# A minibinder for a DVUA0089 family protein from Roseateles

Target sequence: MKATIWAAMALASLGLGIAQGPAQAATQSFQGDFSLDDELFSTSVWLSQDDQLSVQSFSFAGGQNALGQQIAAGGFAPVLALFSAGGELLQLARGSAGACGDPSSPDPASGFCWDAHFSMALPAGHYTLVLSQDGNEPLGSLLSDGYSQTGIPDYTGLAYLGQPGQHFVQVDASQRSGHWAFDMQAASVPEPASALLMLLGSAALIARRRRHLEQA

Starting binder: DEEEEFREAFEEFFEELREVPPDSEEAKELLREFEREHPEAFEPELFRRFPGLAPFMSMLMEFKRFLEQANQ

This is the structural model for those sequences.
């Protein structure tokens, strides 16, 4: 009789102990390869609450992402654009014209600070983050307005070398690769204890959603 | 037509630019001369009138930013 009561209390305590972990800022690491100058990478961003969204590229200067992966320097200079759920441009970020400031690092070959980053407070909602190559930018205030280089897959080779079929030529005429990488992080606020049981249920649903997103 | 005249002006500018070092005083002078001859190429209104020029205007502004960085 005492052992059964203790076992039940121990199970309840373990459940509460597991659920007491702090809510963590979720950092997602992305990387890939463009083959053509006019390619875009886009991803959905869902903020379940008002958060500080931070995005940092490693495409140009390389570095270590939040997964501990080493990103080699030598990719193209990226542009980051954030759009609202209605498709309105909220942020446009590119490399620095001057010295690097946190979180940016100088490119080991050139010393240039051409990785893009931004940080901004955003209300809960759905957003779209788009990465492009420098020189390929939103045409207007709407995502539906398109990008400036669409349909010109060798625009850097044409502009900087006069050579069709060349790609990832930077404004200083240097040759780069199509490799890109960035981290995206939303700050989280710890939940009250009374919301703890709802968090456990939501975590199970989120785990199912993560498997679904990986298949997309 | 007017759009084609601008396109030819942009093409000539980039042809001349490729003949000099990209961070040189010659490149800076070419940009200044282009701005004097075609001040409307630096205004958003031209791209709204002629969306087909947006690729050139984006590259022009990128090069302008690069040259301004080199002056620092």
């Amino acid at each position: 009789m005492k052992a059964t009561i203790w076992a039940a209390m121990a199970l309840a305590s373990l459940g509460l102990g597991i659920a007491q972990g702090p809510a963590q800022a979720a950092t997602q690491s992305f990387q890939g390869d463009f083959s053509l100058d006019d390619e875009l990478f886009s991803t959905s961003v869902w903020l379940s609450q008002d958060d500080q969204l931070s995005v940092q590229s490693f495409s140009f200067a390389g570095g270590q992402n939040a997964l501990g992966q080493q990103i080699a320097a030598g990719g193209f200079a990226p542009v980051l654009a954030l759009f609202s759920a209605g498709g309105e441009l909220l942020q446009l970020a590119r490399g620095s014209a001057g010295a690097c400031g946190d979180p940016s690092s100088p490119d080991p070959a050139s010393g240039f600070c051409w990785d893009a980053h931004f940080s901004m407070a955003l209300p809960a909602g759905h957003y779209t983050l788009v990465l492009s190559q420098d020189g390929n930018e939103p045409l207007g205030s709407l995502l539906s307005d398109g990008y400036s280089q669409t349909g010109i897959p060798d625009y850097t080779g044409l502009a900087y070398l006069g050579q069709p079929g060349q790609h990832f030529v930077q404004v200083d005429a240097s040759q780069r690769s199509g490799h890109w990488a960035f981290d995206m992080q939303a700050a989280s606020v710890p939940e009250p204890a009374s919301a703890l049981l709802m968090l456990l249920g939501s975590a199970a649903l989120i785990a199912r959603r993560r498997r679904h997103l990986e298949q997309a | 037509d007017e759009e084609e005249e601008f396109r030819e002006a942009f093409e000539e500018f980039f042809e001349e630019l490729r003949e000099v070092p990209p961070d040189s005083e010659e490149a800076k002078e070419l940009l200044r001369e282009f701005e004097r001859e075609h001040p409307e190429a630096f205004e958003p209104e031209l791209f709204r009138r002629f969306p087909g020029l947006a690729p050139f205007m984006s590259m022009l502004m990128e090069f302008k930013r690069f040259l301004e960085q080199a002056n620092q």

All structures and binding effects described here are computed, and none has been measured.

## Helix 4 and helix 1

Does predicted binding go down when the binder's phenylalanine 14 changes to leucine and phenylalanine 66 to tyrosine?

Yes, sharply, and the mutant has no reliable docked position. In the starting design, which serves as the parent sequence until a mutant improves on it, Phe14 only grazes the target's Ala159, while Phe66 lies against its Trp114, Val171 and Asp172. A hydroxyl may fit poorly in that largely nonpolar spot, though either substitution could be responsible.

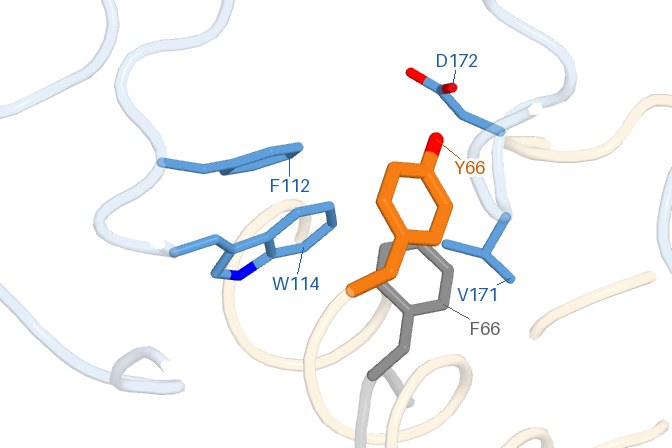
Phenylalanine 66 to tyrosine near the target's Trp114, Val171 and Asp172, with the old side chain gray, the new one orange and target residues blue. The close-ups each come from a single predicted structure, whose polar contacts are dashed; the text goes by what most predictions agree on, which may be fewer bonds.

Are serine 58 to phenylalanine and glutamate 62 to lysine likely to strengthen binding?

No, they probably weaken it greatly. Lys62 replaces a like-charge encounter with the target's Asp134 by a salt bridge, which looks helpful. But Phe58 leans on the target's Glu137 and Ser148 without the hydrogen bond that serine made to Ser148. The lost bond or the ring's bulk may outweigh the new charge pair.

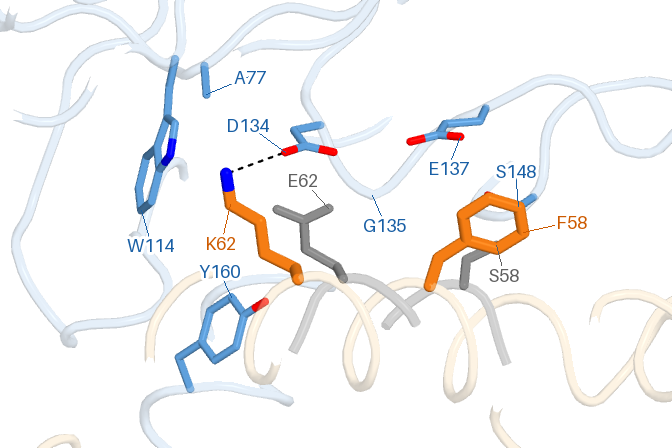
Serine 58 to phenylalanine and glutamate 62 to lysine, with the target's Asp134, Glu137 and Ser148.

What is the predicted verdict on arginine 65 to lysine with glutamine 69 to methionine?

Unfavorable: weaker binding. Lys65 reaches the backbone of the target's Gly95 but lacks arginine's salt bridge to Glu137. Met69 adds contact with the target's Phe112 and gives up a hydrogen bond to Trp114. Either lost interaction could contribute.

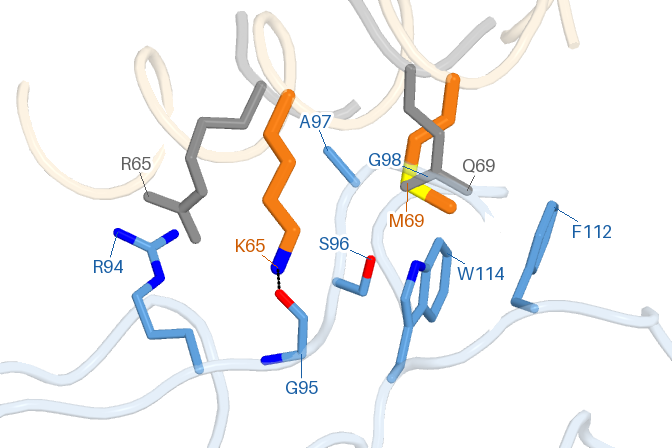
Arginine 65 to lysine and glutamine 69 to methionine, with the target's Arg94, Gly95, Phe112 and Trp114.

In what direction, if any, would arginine 18 to phenylalanine move binding?

Steeply downward in the prediction, with no dependable binding pose. From helix 1, Arg18 hydrogen-bonds to the backbone of the target's Leu158 and Ala159 and lies along Tyr160, Leu161 and Gly162. Phenylalanine has no side-chain donor, so it probably cannot anchor this end of the target's helix.

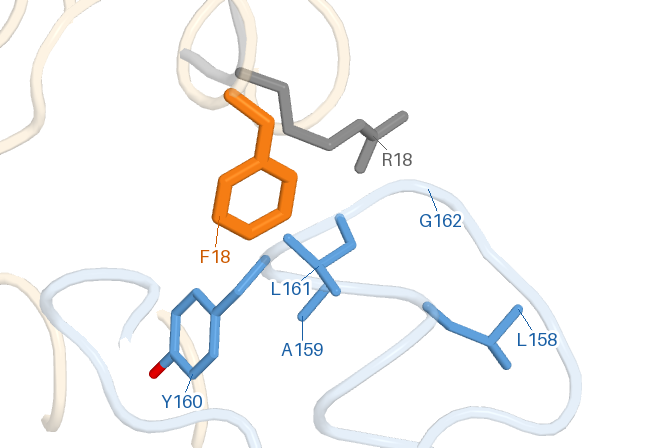
Arginine 18 to phenylalanine, overlaid on the earlier design's pose beside target residues Leu158 to Gly162.

## Helix 3, the middle of helix 4 and the loops

Is the phenylalanine 47 to leucine mutant a poorer binder than the parent sequence?

No, it is predicted to be equivalent. Phe47, in helix 3, rests on the target's Leu139, which the smaller leucine hardly reaches. This contact seems to contribute little, and the parent sequence stays unchanged.

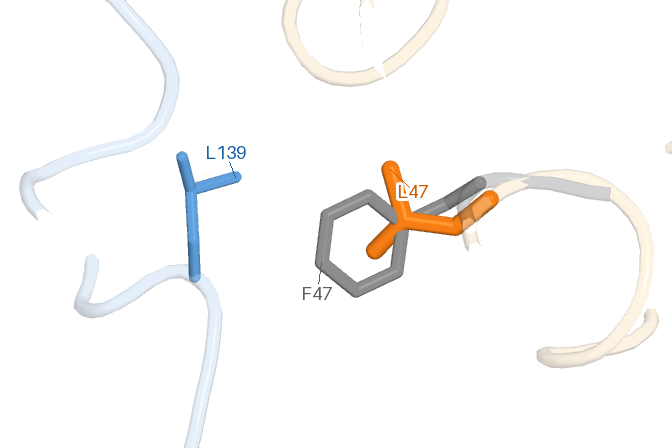
Phenylalanine 47 to leucine beside the target's Leu139.

Does predicted binding go down with methionine 59 to leucine, glutamate 62 to isoleucine and glutamine 72 to asparagine?

No, it goes up, and this mutant becomes the parent sequence. Ile62 sits against the target's Asp134, Gly135 and Val171, where glutamate had put a negative charge beside Asp134. Leu59 keeps the target's Tyr155 and Ala159 but lets go of Gly135 and Tyr160, and position 72 only brushes its Ala97 either way. Trading repulsion for nonpolar packing at 62 is a plausible cause, though the substitutions are not tested separately.

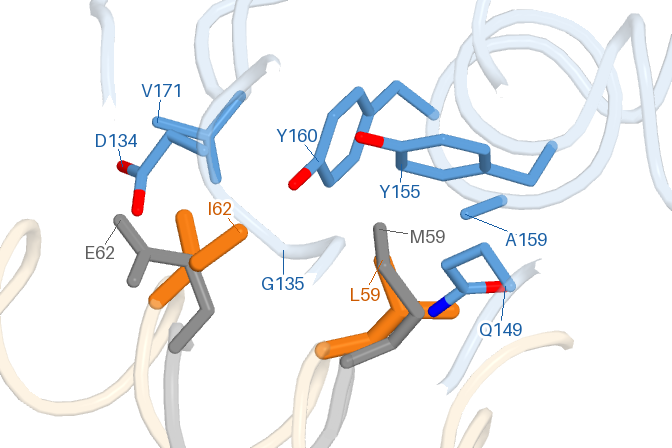
Methionine 59 to leucine and glutamate 62 to isoleucine, with the target's Asp134, Gly135, Tyr155, Ala159 and Val171.

Is aspartate 23 to glycine likely to strengthen binding?

Yes, that is the prediction, and Gly23 joins the parent sequence. Neither residue makes lasting contact with the target from this loop, so contacts do not explain the gain. Glycine might ease the loop's shape, or it might help to remove a charge next to the binder's Pro22, which touches the target's Asp172.

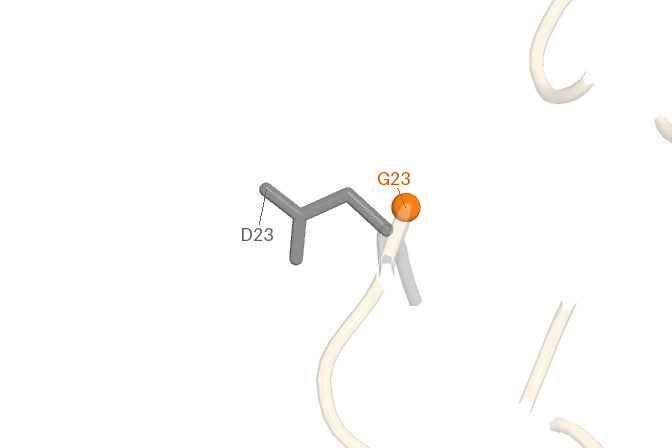
Aspartate 23 to glycine, with no target residue close enough to be drawn.

What is the predicted verdict on phenylalanine 47 to leucine with phenylalanine 66 to glutamine?

Strongly unfavorable: much weaker binding. Phe66 spans the target's Phe112, Trp114, Val171 and Asp172, whereas glutamine keeps only Trp114. Leu47 again scarcely meets the target's Leu139. Since that substitution was neutral alone in an earlier parent sequence, losing the ring at 66 is the likelier cause.

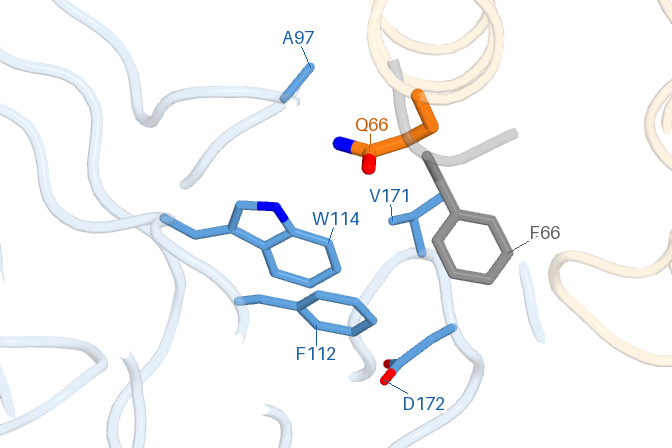
Phenylalanine 66 to glutamine, with the target's Phe112, Trp114, Val171 and Asp172.

## Around the target's Trp114 and Tyr155

In what direction, if any, would glutamine 69 to alanine move binding?

In none: predicted binding stays about level, and the substitution is not kept. Alanine still touches the target's Ala97 and Phe112 but cannot make glutamine's hydrogen bond to Trp114. That bond appears dispensable.

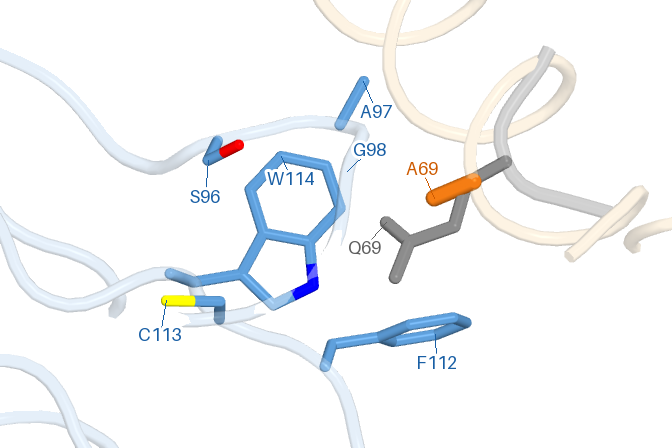
Glutamine 69 to alanine near the target's Ala97, Phe112 and Trp114.

Is the mutant with leucine 59 to isoleucine and asparagine 72 to serine a poorer binder than the parent sequence?

No, the two are modelled as about equal, so the parent sequence stands. Ile59 keeps the target's Tyr155 and Ala159 and adds Tyr160, while Ser72 loses a faint touch on Ala97. Position 59 seems to accept either branched nonpolar side chain.

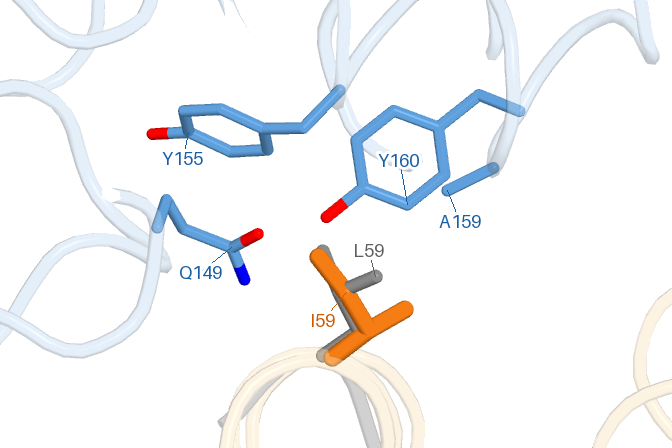
Leucine 59 to isoleucine, with the target's Tyr155, Ala159 and Tyr160.

Does predicted binding go down after alanine 70 to leucine?

No, it stays about level, and Ala70 is retained. Leucine reaches the target's Phe112, where alanine had no regular partner. Extra nonpolar contact at this edge apparently adds little.

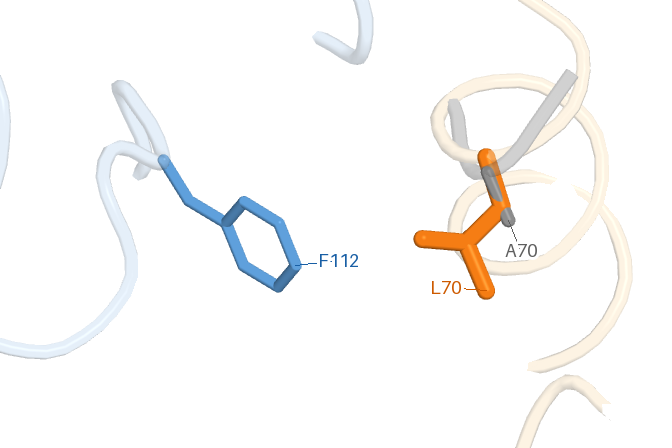
Alanine 70 to leucine beside the target's Phe112.

Are phenylalanine 56 to tyrosine and glutamine 69 to alanine likely to strengthen binding?

Yes, binding is expected to improve, and both enter the parent sequence. Position 56 has no consistent target contact before or after, and Ala69 keeps only the target's Ala97, losing Phe112 and Trp114. Nearby, the binder's Arg65 leaves Ala97 to lie against the target's Arg94 and hydrogen-bond to its Gly95 backbone, while the binder's Phe66 gains Ala97. Ala69 alone was neutral, so Tyr56 or the pairing seems to matter, perhaps by adjusting how helix 4 sits.

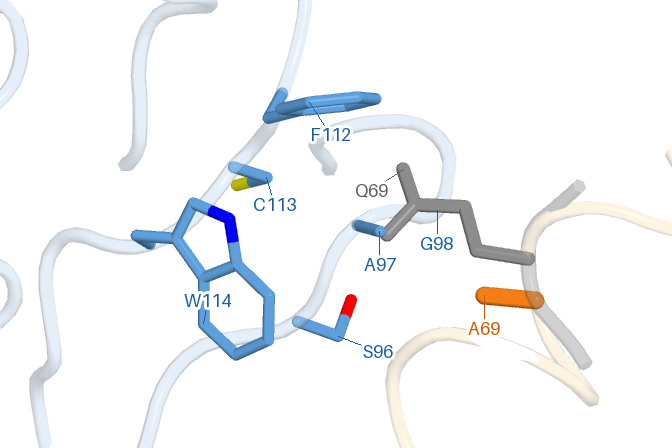
Glutamine 69 to alanine, with the target's Ala97, Phe112 and Trp114.

What is the predicted verdict on arginine 65 to lysine alone?

Unfavorable: weaker binding. Arg65 now combines a salt bridge to the target's Asp134 with the bond to Gly95, despite lying beside the like-charged Arg94. Lysine keeps the bridge, but loses the backbone bond and shifts onto the target's Ala97. Arginine's longer, forked head can probably serve both partners, whereas lysine makes only a bridge or a backbone bond in each mutant that carries it.

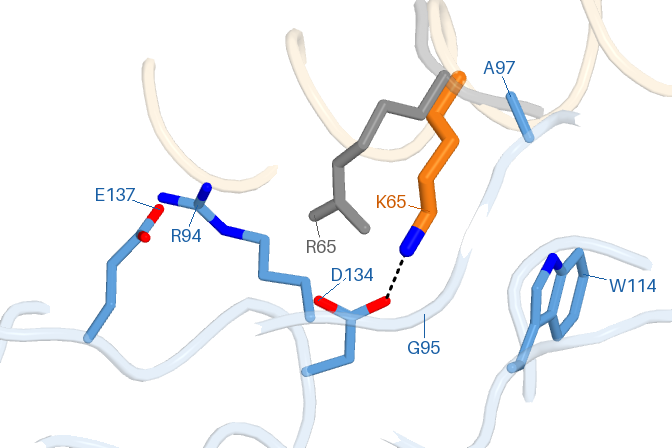
Arginine 65 to lysine, with the target's Arg94, Gly95, Ala97 and Asp134.

## The target's Ser148 loop and the flanking patches

In what direction, if any, would proline 22 to isoleucine, alanine 54 to leucine and proline 55 to valine move binding?

Far downward in the prediction, which finds no convincing pose. In the parent sequence, Pro22 touches the target's Asp172 and Ala54 skims its Leu139 and Ser148. Pro55 rests on the target's Ile152 and hydrogen-bonds through its backbone to Gln149. Losing the prolines may alter the binder's shape, and leucine may crowd the site, but the effects cannot be separated.

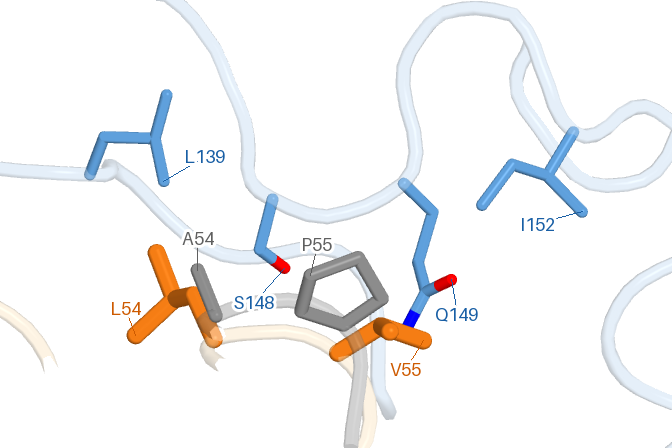
Alanine 54 to leucine and proline 55 to valine, overlaid on the earlier design's pose by the target's Leu139, Ser148, Gln149 and Ile152.

Is the mutant with proline 22 to phenylalanine, serine 58 to phenylalanine and isoleucine 62 to valine a poorer binder than the parent sequence?

Yes, it is predicted to be far poorer, and its placement is uncertain. The parent sequence has Pro22 on the target's Asp172, Ser58 against Gly135 and bonded to Ser148, and Ile62 over Asp134, Gly135 and Val171. Both mutants with Phe58 fare badly, hinting that a ring is unwelcome there, though neither isolates it.

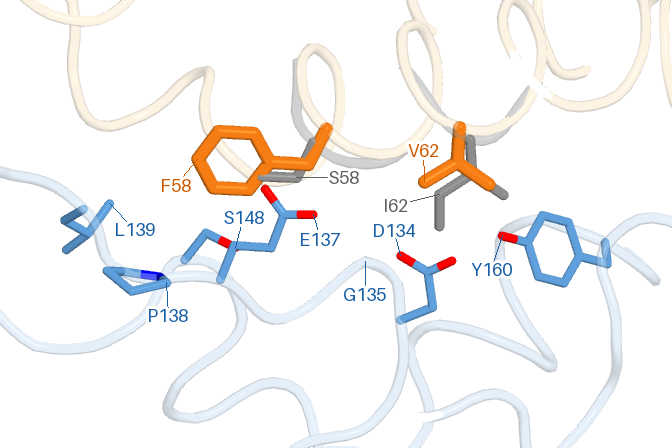
Serine 58 to phenylalanine and isoleucine 62 to valine, overlaid on the earlier design's pose by the target's Asp134, Gly135 and Ser148.

Does predicted binding go down with arginine 65 to methionine, phenylalanine 66 to leucine and alanine 69 to valine?

Yes, by a wide margin. Met65 touches the target's Ala97 and Trp114 but forfeits the salt bridge and backbone bond. Leu66 retains only the target's Val171 from the ring's broad footprint, and Val69 adds Phe112. The new nonpolar contacts apparently cannot make up for those losses.

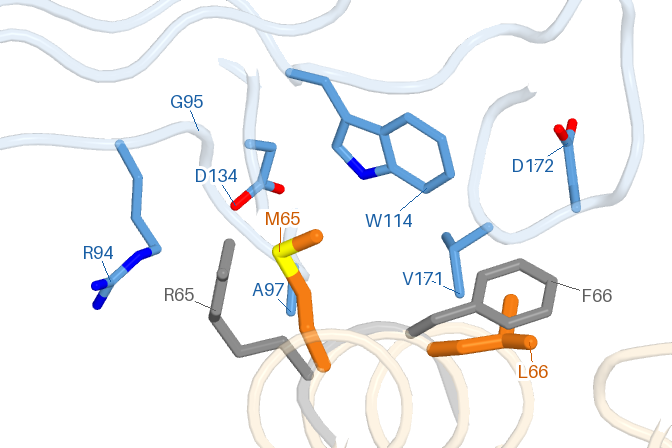
Arginine 65 to methionine and phenylalanine 66 to leucine, with the target's Gly95, Trp114, Asp134 and Val171.

Are arginine 18 to histidine and serine 58 to threonine likely to strengthen binding?

No, they probably weaken it greatly. His18 still hydrogen-bonds to the target's backbone, but at Ala159 and Gly162 instead of Leu158 and Ala159. Thr58 keeps the target's Gly135 and loses the bond to Ser148. The binder's Arg65 and Phe66 also shed contacts, suggesting that one or both substitutions shift the fit.

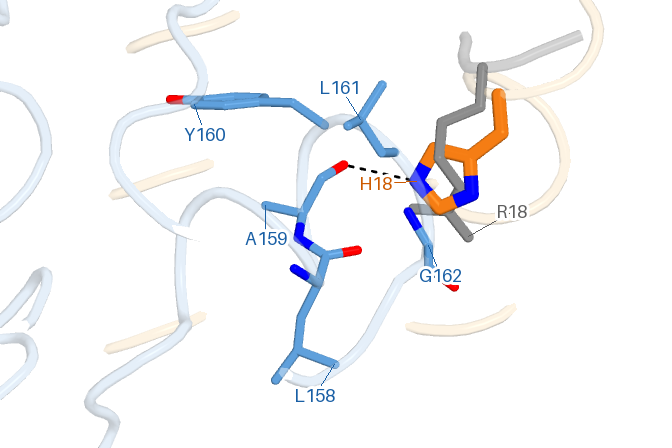
Arginine 18 to histidine beside target residues Leu158 to Gly162.

## What this target wants from a binder

The best design is the mutant that introduced Tyr56 and Ala69, which also carries Gly23, Leu59, Ile62 and Asn72. It is predicted to bind far better than the start, with a confidently modelled interface.

Its sequence: DEEEEFREAFEEFFEELREVPPGSEEAKELLREFEREHPEAFEPELFRRFPGLAPYMSLLMIFKRFLEAANN

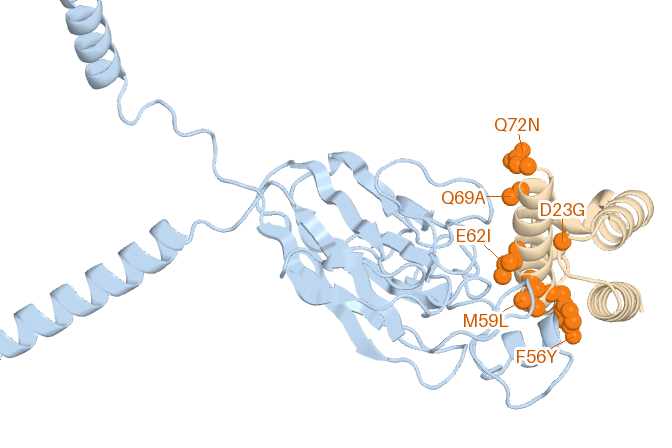
The whole final complex, with the target pale blue, the binder pale orange and side chains that differ from the start as orange spheres.

The predictions favor a nonpolar face on helix 4: Phe66 against the target's Phe112, Trp114 and Val171, leucine or isoleucine at 59 against Tyr155 and Ala159, and Ile62 with Phe63 beside Val171. Around that face they favor Arg18 for the target's Leu158 and Ala159 backbone, Arg65 for its Asp134 and Gly95, and the small Ser58 for its Ser148. Gly23 and the Tyr56–Ala69 pair also help in the models, for reasons the contacts do not settle.

Binder positions 47, 69 and 70 tolerate the single substitutions tried, with no predicted gain. The predictions argue against replacing either interface arginine and, from combined substitutions only, against losing Phe66, enlarging Ser58, keeping an acid at 62 or removing Pro22 and Pro55.